# A minibinder for an acidic face of an Fe-S metabolism associated protein

The binder covers a mostly helical surface on an Fe-S metabolism associated domain-containing protein from Actinomycetota. Aspartate and glutamate dominate this surface, interrupted by a serine, a lysine and a few hydrophobic side chains.

Target sequence: MTMPAPLAEVVSDFGEVHGQDKLKLLLEFADELPALPSTLEEAAMEPVPECQSPLFLHVDASDTEHVRLFFSAPAEAPTTRGFASILAAGLDGQSAADILAVPDDFYAELGLAALISPLRLRGMSAMLARIKRRLRATT

Starting binder, 76 residues: NYEKEIKAVRAIFQYFRRNDGGTREELIEAIEKYKRRFREEEELEREAEDEEEREHHRRIIIILIRIIRHLQRKLQ

Folding the sequences together gives this model.
Amino acid sequence: MTMPAPLAEVVSDFGEVHGQDKLKLLLEFADELPALPSTLEEAAMEPVPECQSPLFLHVDASDTEHVRLFFSAPAEAPTTRGFASILAAGLDGQSAADILAVPDDFYAELGLAALISPLRLRGMSAMLARIKRRLRATT
Amino acid sequence: NYEKEIKAVRAIFQYFRRNDGGTREELIEAIEKYKRRFREEEELEREAEDEEEREHHRRIIIILIRIIRHLQRKLQ
């Protein structure tokens, strides 16, 4: 298994729904995105400009065995929120090593390519790439 | 209302994600319970009188799929 179990579960869930139901599932993830803790503000977070909507990311790797991931995106950007929520559900709390081992193109397994624009899919890829970059920098 | 029902079904999923769900027999019973609700929600979707009602039942169906698959994974 090349993915953390929570991320593999997300991929499996997308495999169980078909067609436009994948978009409904993505929107369900968007509604599940955890709020930022009161101690973290967007001004202290890294913007992800590759997303077509505002998205901010924070990686807390102070414990490399339990990495914390935080995202902020407006409710008016449900696709961007959905992607962030998938990464939070699948990767928050996982070790830096396990996160770094996730294939860069894992999002292809979600089956969204026919349903959303390539630019939005590249936003999700950029989120993962930036997470990995932060983890490598903090080792 | 619709939002209360969605919150209730989401809470069921969060419960099973945080807990082992009980014995093997209890997991089997839970899977059958949520499969029955899945079929009931499909019927309600087919009988829906407007798009808002139809979408509501489809949302519940998607969450139920996640619950059922999660429980099945616990059984292997």

Every structure and outcome described here is computed from a predicted binding interface, and none is measured. Each variant is built on and compared with the parent sequence, meaning the best design up to that point.

## Binder helix 3 and its neighbors

Following R59K+R73N, the binder is predicted to hold the target less tightly. Both edits replace arginines on binder helix 3, one keeping the positive charge and one removing it. Neither this variant nor the starting design can be placed reliably on the target, so the comparison is uncertain and no contacts explain it. The starting design remains the parent sequence.

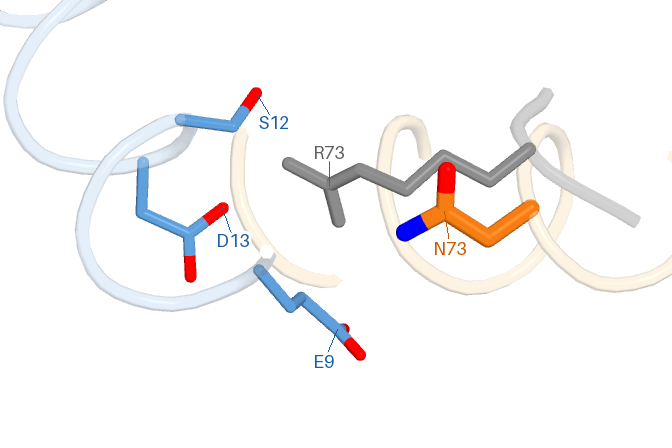
Binder edit R73N near target E9, S12 and D13, with the old side chain in gray, the new one in orange and target residues in blue. Dashes in these pictures mark polar contacts in a single prediction; the text goes by what most predictions agree on, which may be fewer bonds.

Evaluated with V9A+E55D, the binder is expected to bind far more strongly than the parent sequence. A well-defined complex appears, in which binder D55 on helix 3 forms a salt bridge with target K24. Binder A9 on helix 1 has no consistent target contact, so any benefit from it is presumably indirect, perhaps through how the helices fit together. The two effects cannot be separated, and both edits are carried forward.

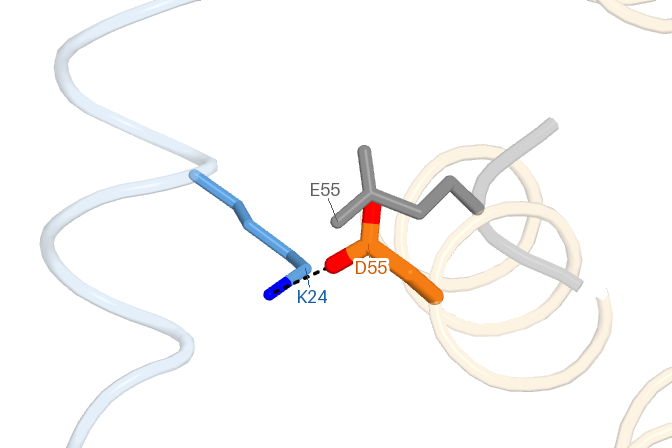
Binder edit E55D beside target K24.

The modelled interface after I65L+R69P is plausibly far less stable. In the parent sequence, binder I65 just grazes target V17, while binder R69 hydrogen-bonds to target S12 and forms salt bridges with D13 and E16. Proline offers neither interaction and tends to disrupt helices, which may be why the variant has no dependable placement. Neither edit is kept.

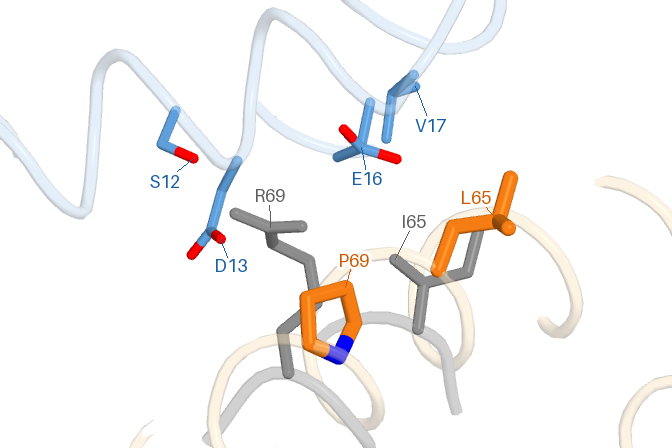
Binder edits R69P and I65L, laid onto the parent sequence's pose near target S12, D13, E16 and V17.

Scoring Q14E+R73W predicts much poorer binding, and the pair is dropped. Binder Q14 on helix 1 hydrogen-bonds to target E32, which a glutamate would probably repel. Binder R73 hydrogen-bonds to the backbone of target E9 and pairs with D13, a role that bulky, neutral tryptophan is unlikely to fill. Either edit could account for the complex becoming poorly defined.

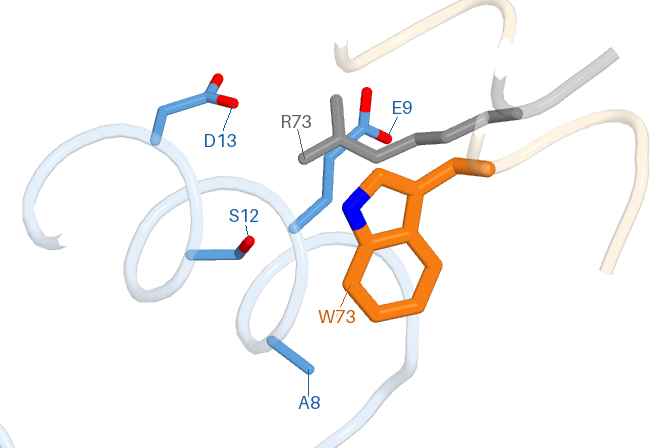
Binder edit R73W with target A8, E9, S12 and D13.

Swapped into the parent sequence, K33F+Y34F+R69M severely impairs predicted binding and is not retained. Binder K33 and Y34 lie on helix 2 and make no lasting contact with the target. Methionine at 69 keeps a long side chain but lacks the charge that pairs with target D13 and E16. That loss could explain the uncertain docking, although the helix 2 edits might also disturb the fold.

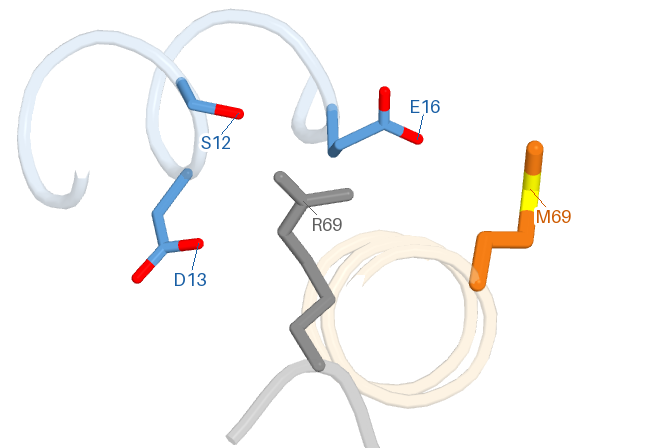
Binder edit R69M, overlaid on the parent sequence's pose beside target S12, D13 and E16.

## The central patch and its acidic flanks

Following D20Q+I62G, the binder is expected to bind far less tightly. Binder D20 is a loop residue without a regular target partner, whereas I62 on helix 3 nestles against target V17, D21 and L25. Glycine removes that hydrophobic side chain and favors a looser helix, a likely reason that no clear binding mode remains. The parent sequence stands.

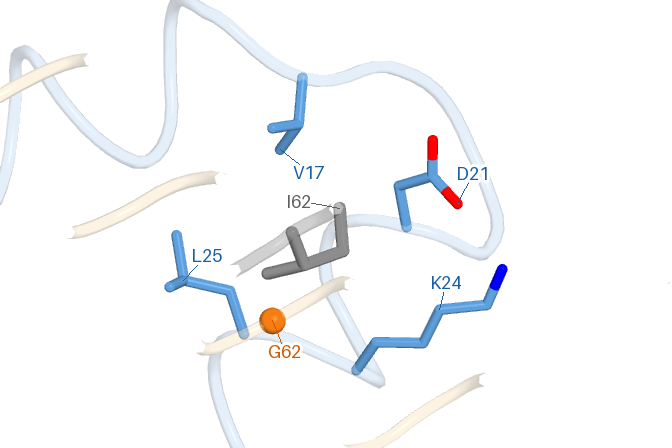
Binder edit I62G facing target V17, D21, K24 and L25.

With F13D+R73Q, the binder is computed to bind much more weakly than the parent sequence. Binder F13 only brushes target E32, but aspartate there would bring like charges together. Glutamine at binder position 73 can donate hydrogen bonds, yet cannot replace the salt bridge to target D13. The variant's position on the target is unresolved, and it is set aside.

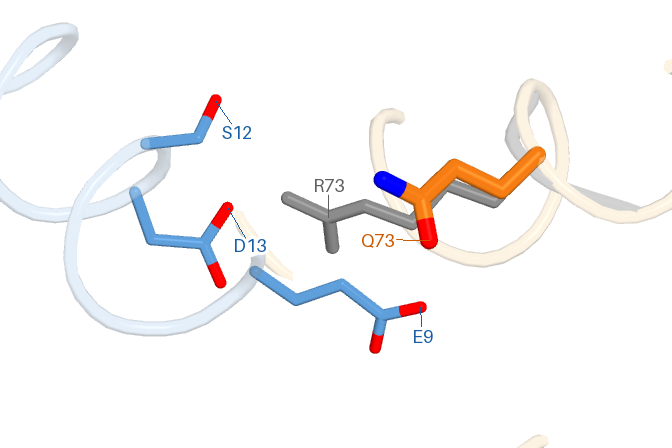
Binder edit R73Q, placed on the parent sequence's pose near target E9, S12 and D13.

After D55E+R69M, the predicted interface is far less stable. Glutamate at binder position 55 preserves the charge that pairs with target K24 and lengthens the side chain by one carbon. Methionine at 69 again gives up arginine's polar links to target S12, D13 and E16. No trustworthy complex emerges to show which edit matters more, and both are discarded.

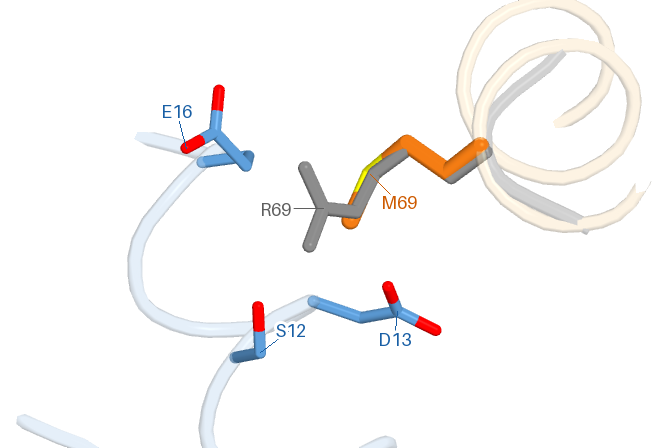
Binder edit R69M with target S12, D13 and E16, shown in the parent sequence's pose.

Scoring R10E+D55E+I63M suggests far poorer predicted binding. Binder R10 on helix 1 forms salt bridges with target E28 and D31, so reversing its charge probably turns attraction into repulsion. Binder I63 also rests against E28, and methionine makes that side chain more flexible, while D55E lengthens the partner of target K24. The variant has no settled orientation and is not adopted.

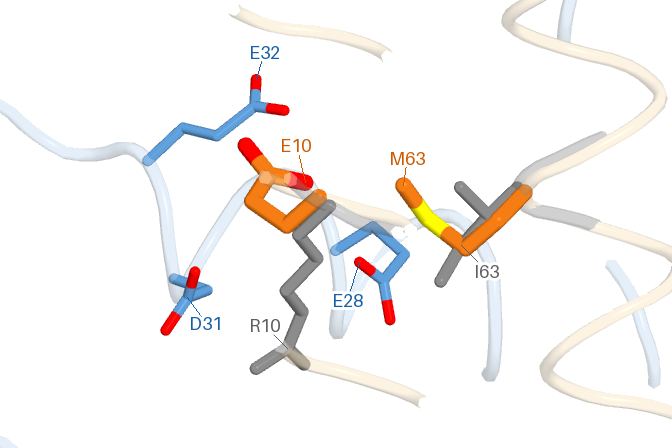
Binder edits R10E and I63M, laid onto the parent sequence's pose by target E28, D31 and E32.

Introduced into the parent sequence, Q14E+D55E+I62G sharply reduces modelled binding. It puts a binder acid opposite target E32, extends the acid facing K24, and strips away the isoleucine covering V17, D21 and L25. Repulsion and lost packing could both contribute to the ill-defined complex. None of these edits is kept.

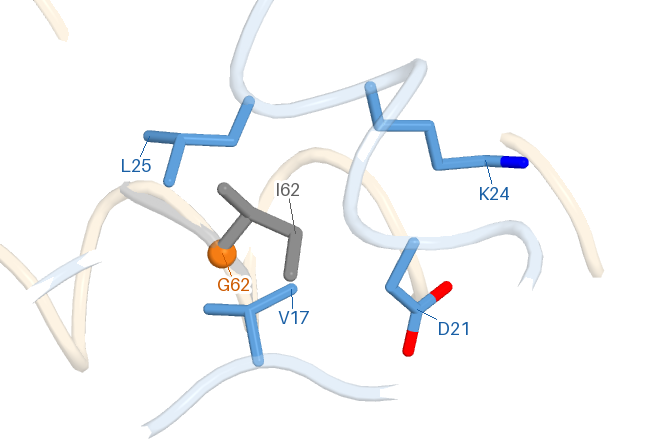
Binder edit I62G, overlaid on the parent sequence's pose with target V17, D21, K24 and L25.

Following K4R+G22F+D55E, the binder is predicted to bind much less tightly, so the parent sequence is unchanged. Binder K4 on helix 1 and G22 in a loop have no persistent target contacts, and E55 retains a charge suited to target K24. The contacts therefore do not explain why the docking becomes unreliable. One possibility is that the loop needs a backbone shape that glycine adopts more easily than phenylalanine.

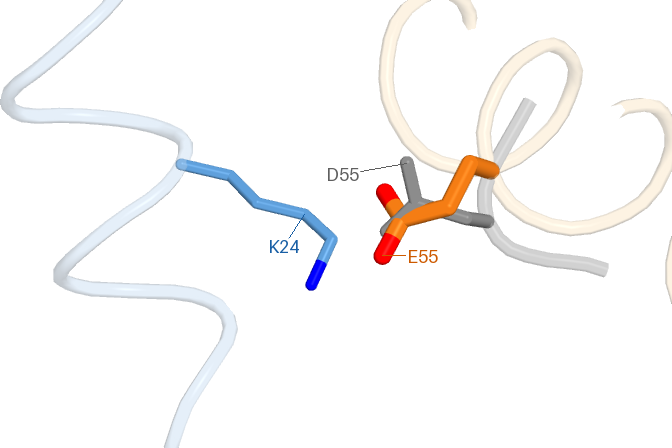
Binder edit D55E beside target K24.

Evaluated with R58E+I62K+R69T, the binder has far weaker predicted affinity than the parent sequence. Binder R58 pairs with target D21 and lies along K24, so glutamate would face an acid. Lysine at 62 brings charge toward the hydrophobic target V17 and L25, and threonine at 69 is short and neutral where arginine reaches D13 and E16. Any of these could unsettle the complex, and all are dropped.

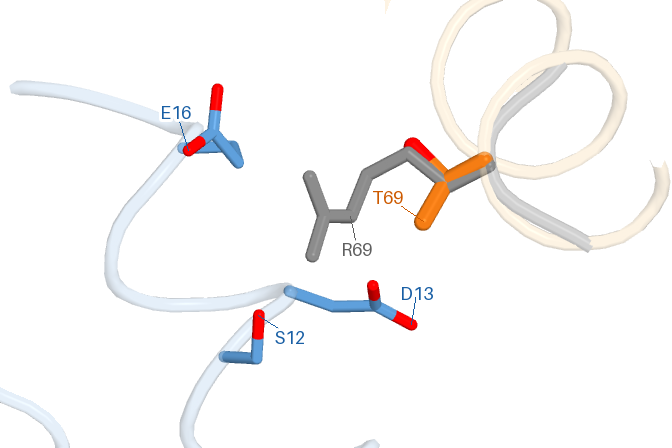
Binder edit R69T, placed on the parent sequence's pose near target S12, D13 and E16.

The computed interface after R10H+R69G+R73K is much less stable. Each edit removes a binder arginine that pairs with target acids. Histidine at 10 is shorter and mostly neutral, glycine at 69 has no side chain, and lysine at 73 keeps the charge without arginine's broad hydrogen-bonding group. Together they plausibly weaken both flanks of the site. The variant finds no convincing placement and is not kept.

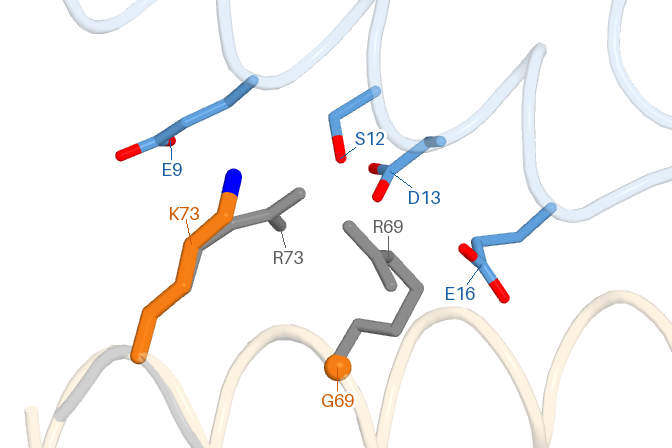
Binder edits R69G and R73K with target E9, S12, D13 and E16, shown in the parent sequence's pose.

## The helix 1 rim and the helix 3 face

Scoring F13L+E26Q+R39E predicts poorer binding. The complex stays well defined, but binder L13 loses phenylalanine's light touch on target E32. Binder positions 26 and 39 on helix 2 have no stable target contacts before or after.

Elsewhere, binder R59 gains a salt bridge to target E28, R66 gains one to target D13, and H70 hydrogen-bonds to target E9. Against that, binder R59 leaves target K24, I62 leaves target V17, and R69 loses its salt bridge to target D13. New polar contacts evidently do not guarantee a better prediction, and the parent sequence stays.

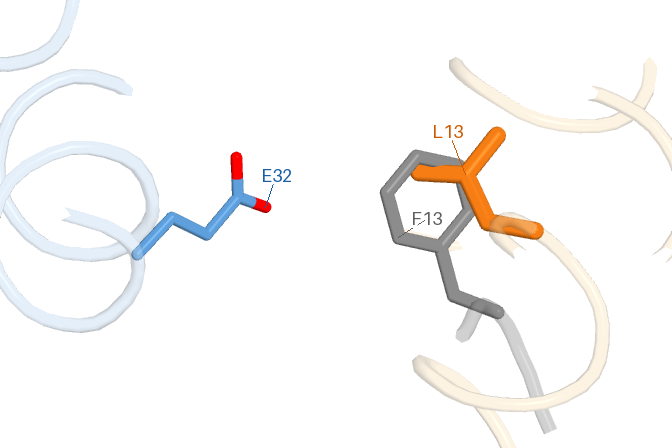
Binder edit F13L next to target E32.

Swapped into the parent sequence, R58G+I62R+R73E greatly impairs expected binding. Glycine at 58 removes the salt-bridge partner of target D21, arginine at 62 puts a large charged group against target V17 and L25, and glutamate at 73 confronts target E9 and D13. Each looks like a poor match, though the complex is too uncertain to apportion the loss. The edits are discarded.

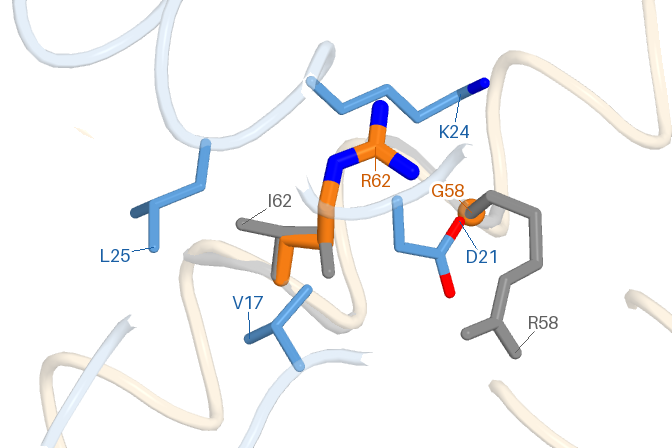
Binder edits I62R and R58G, laid onto the parent sequence's pose by target V17, D21, K24 and L25.

Following F13Y+D55E+R69L, the binder is predicted to bind more tightly, and this variant becomes the parent sequence. Binder Y13 keeps the glancing contact with target E32, and E55 keeps the salt bridge to target K24. Binder L69 gives up arginine's polar interactions and instead rests against target D13 and E16. Binder R66 exchanges its contact with target F29 for one with E28, while R59 and I62 lose their packing against target K24 and V17, respectively.

Leucine favors helices and may fit the carbon portions of the acidic side chains, but no edit here earns sole credit. The result does show that neither D55 nor R69 is indispensable, despite the earlier losses in variants that replace them.

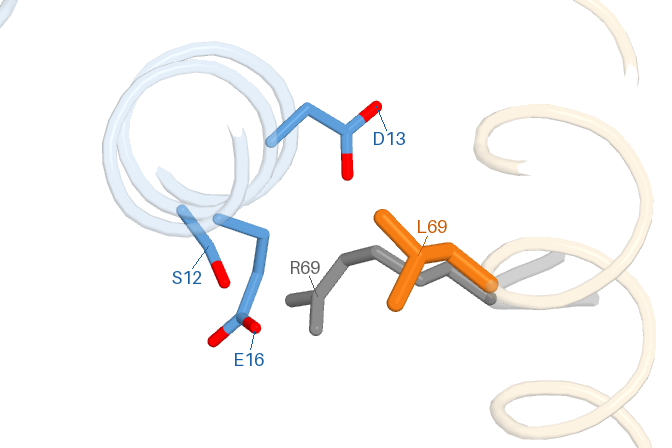
Binder edit R69L with target S12, D13 and E16.

With R10E+H70I, the binder is modelled as binding far more weakly than the new parent sequence. Binder H70 on helix 3 has no regular target contact, whereas R10 pairs with target E28 and D31. Charge reversal at 10 is thus the likelier reason that a defined complex is lost, although it is not tested alone. Neither edit is retained.

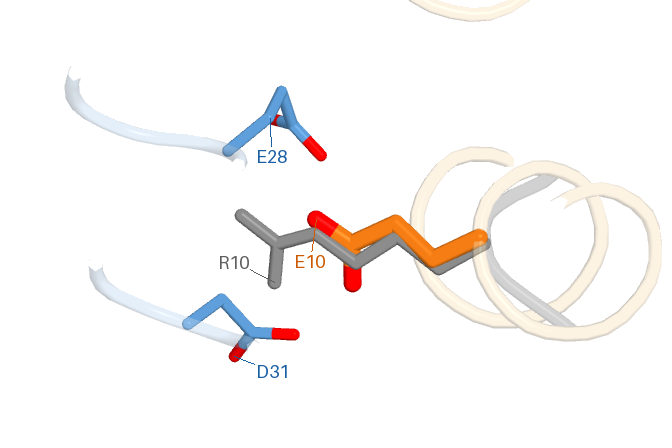
Binder edit R10E, overlaid on the parent sequence's pose near target E28 and D31.

After R10M+L69R, the modelled interface is plausibly far less stable, and the pair is dropped. Arginine at binder position 69, facing target D13 and E16, is compatible with an earlier parent sequence, so suspicion for the unresolved docking falls mainly on M10. Methionine would not repel target E28 and D31, which suggests that simply losing the salt bridges is costly. R69 might also suit this background less well.

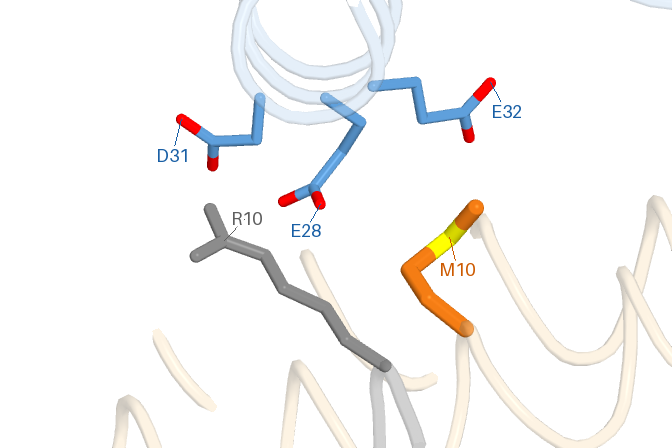
Binder edit R10M facing target E28, D31 and E32.

Scoring E55D+I65L predicts better binding, and both edits are kept. Binder D55 holds the salt bridge to target K24 with a shorter side chain, and L65 skims target E16 as well as V17. Elsewhere, binder R17 gains a salt bridge to target E9, and R59 again lies against target K24. A small adjustment in how the binder sits may underlie the gain, but neither edit is isolated.

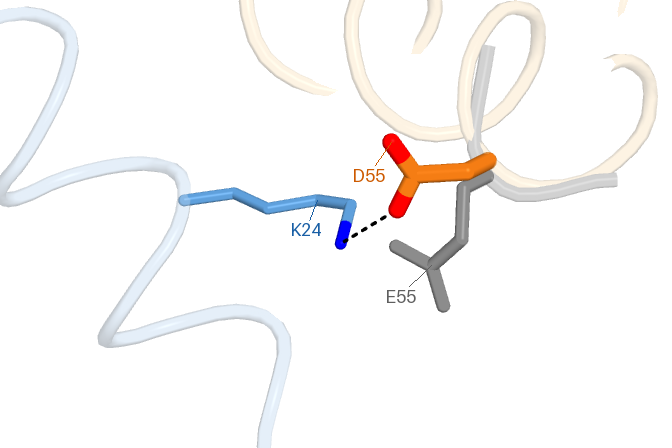
Binder edit E55D with target K24.

## The whole interface

The E55D+I65L variant is the best design overall. It differs from the start by V9A+F13Y+E55D+I65L+R69L, has a confidently modelled interface, and is predicted to bind far better than the starting design.

Final binder sequence: NYEKEIKAARAIYQYFRRNDGGTREELIEAIEKYKRRFREEEELEREAEDEEERDHHRRIIIILLRIILHLQRKLQ

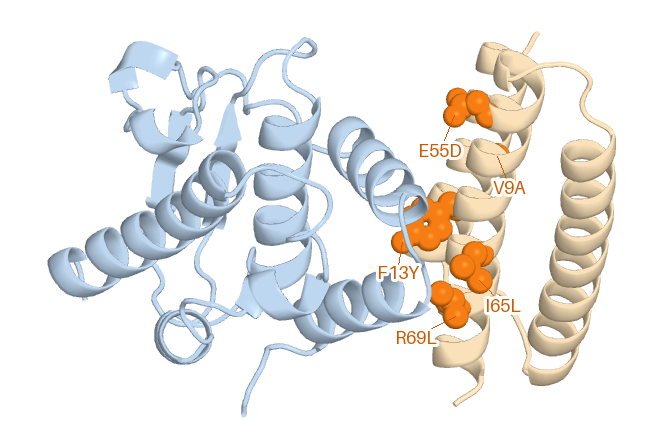
The whole final complex, with the target in pale blue, the binder in pale orange and side chains that differ from the start as orange spheres.

The predictions favor a binder that presents helices 1 and 3 with arginines spread across the target's acids. Binder R10 pairs with target E28 and D31, R17 with E9, R58 with D21, R66 with E32, and R73 with D13. A neutral hydrogen-bond donor, binder Q14, also meets target E32. Target K24 calls for an acid at binder position 55, where the best design has aspartate, although glutamate can make the same salt bridge.

Among these charges, the predictions favor aliphatic side chains: binder I62 over target D21, K24 and L25, I63 against E28, and L69 against D13 and E16. At the rim, the best design has an aromatic residue at 13 and leucine at 65. Every well-defined complex also has alanine at binder position 9.

Because all variants combine edits, preferences at single positions remain inferences. With that limit, the predictions argue against acids at binder positions 10, 13, 14, 58 and 73, against replacing R10 or R73, against charge at 62, and against glycine or proline on the contact face of helix 3.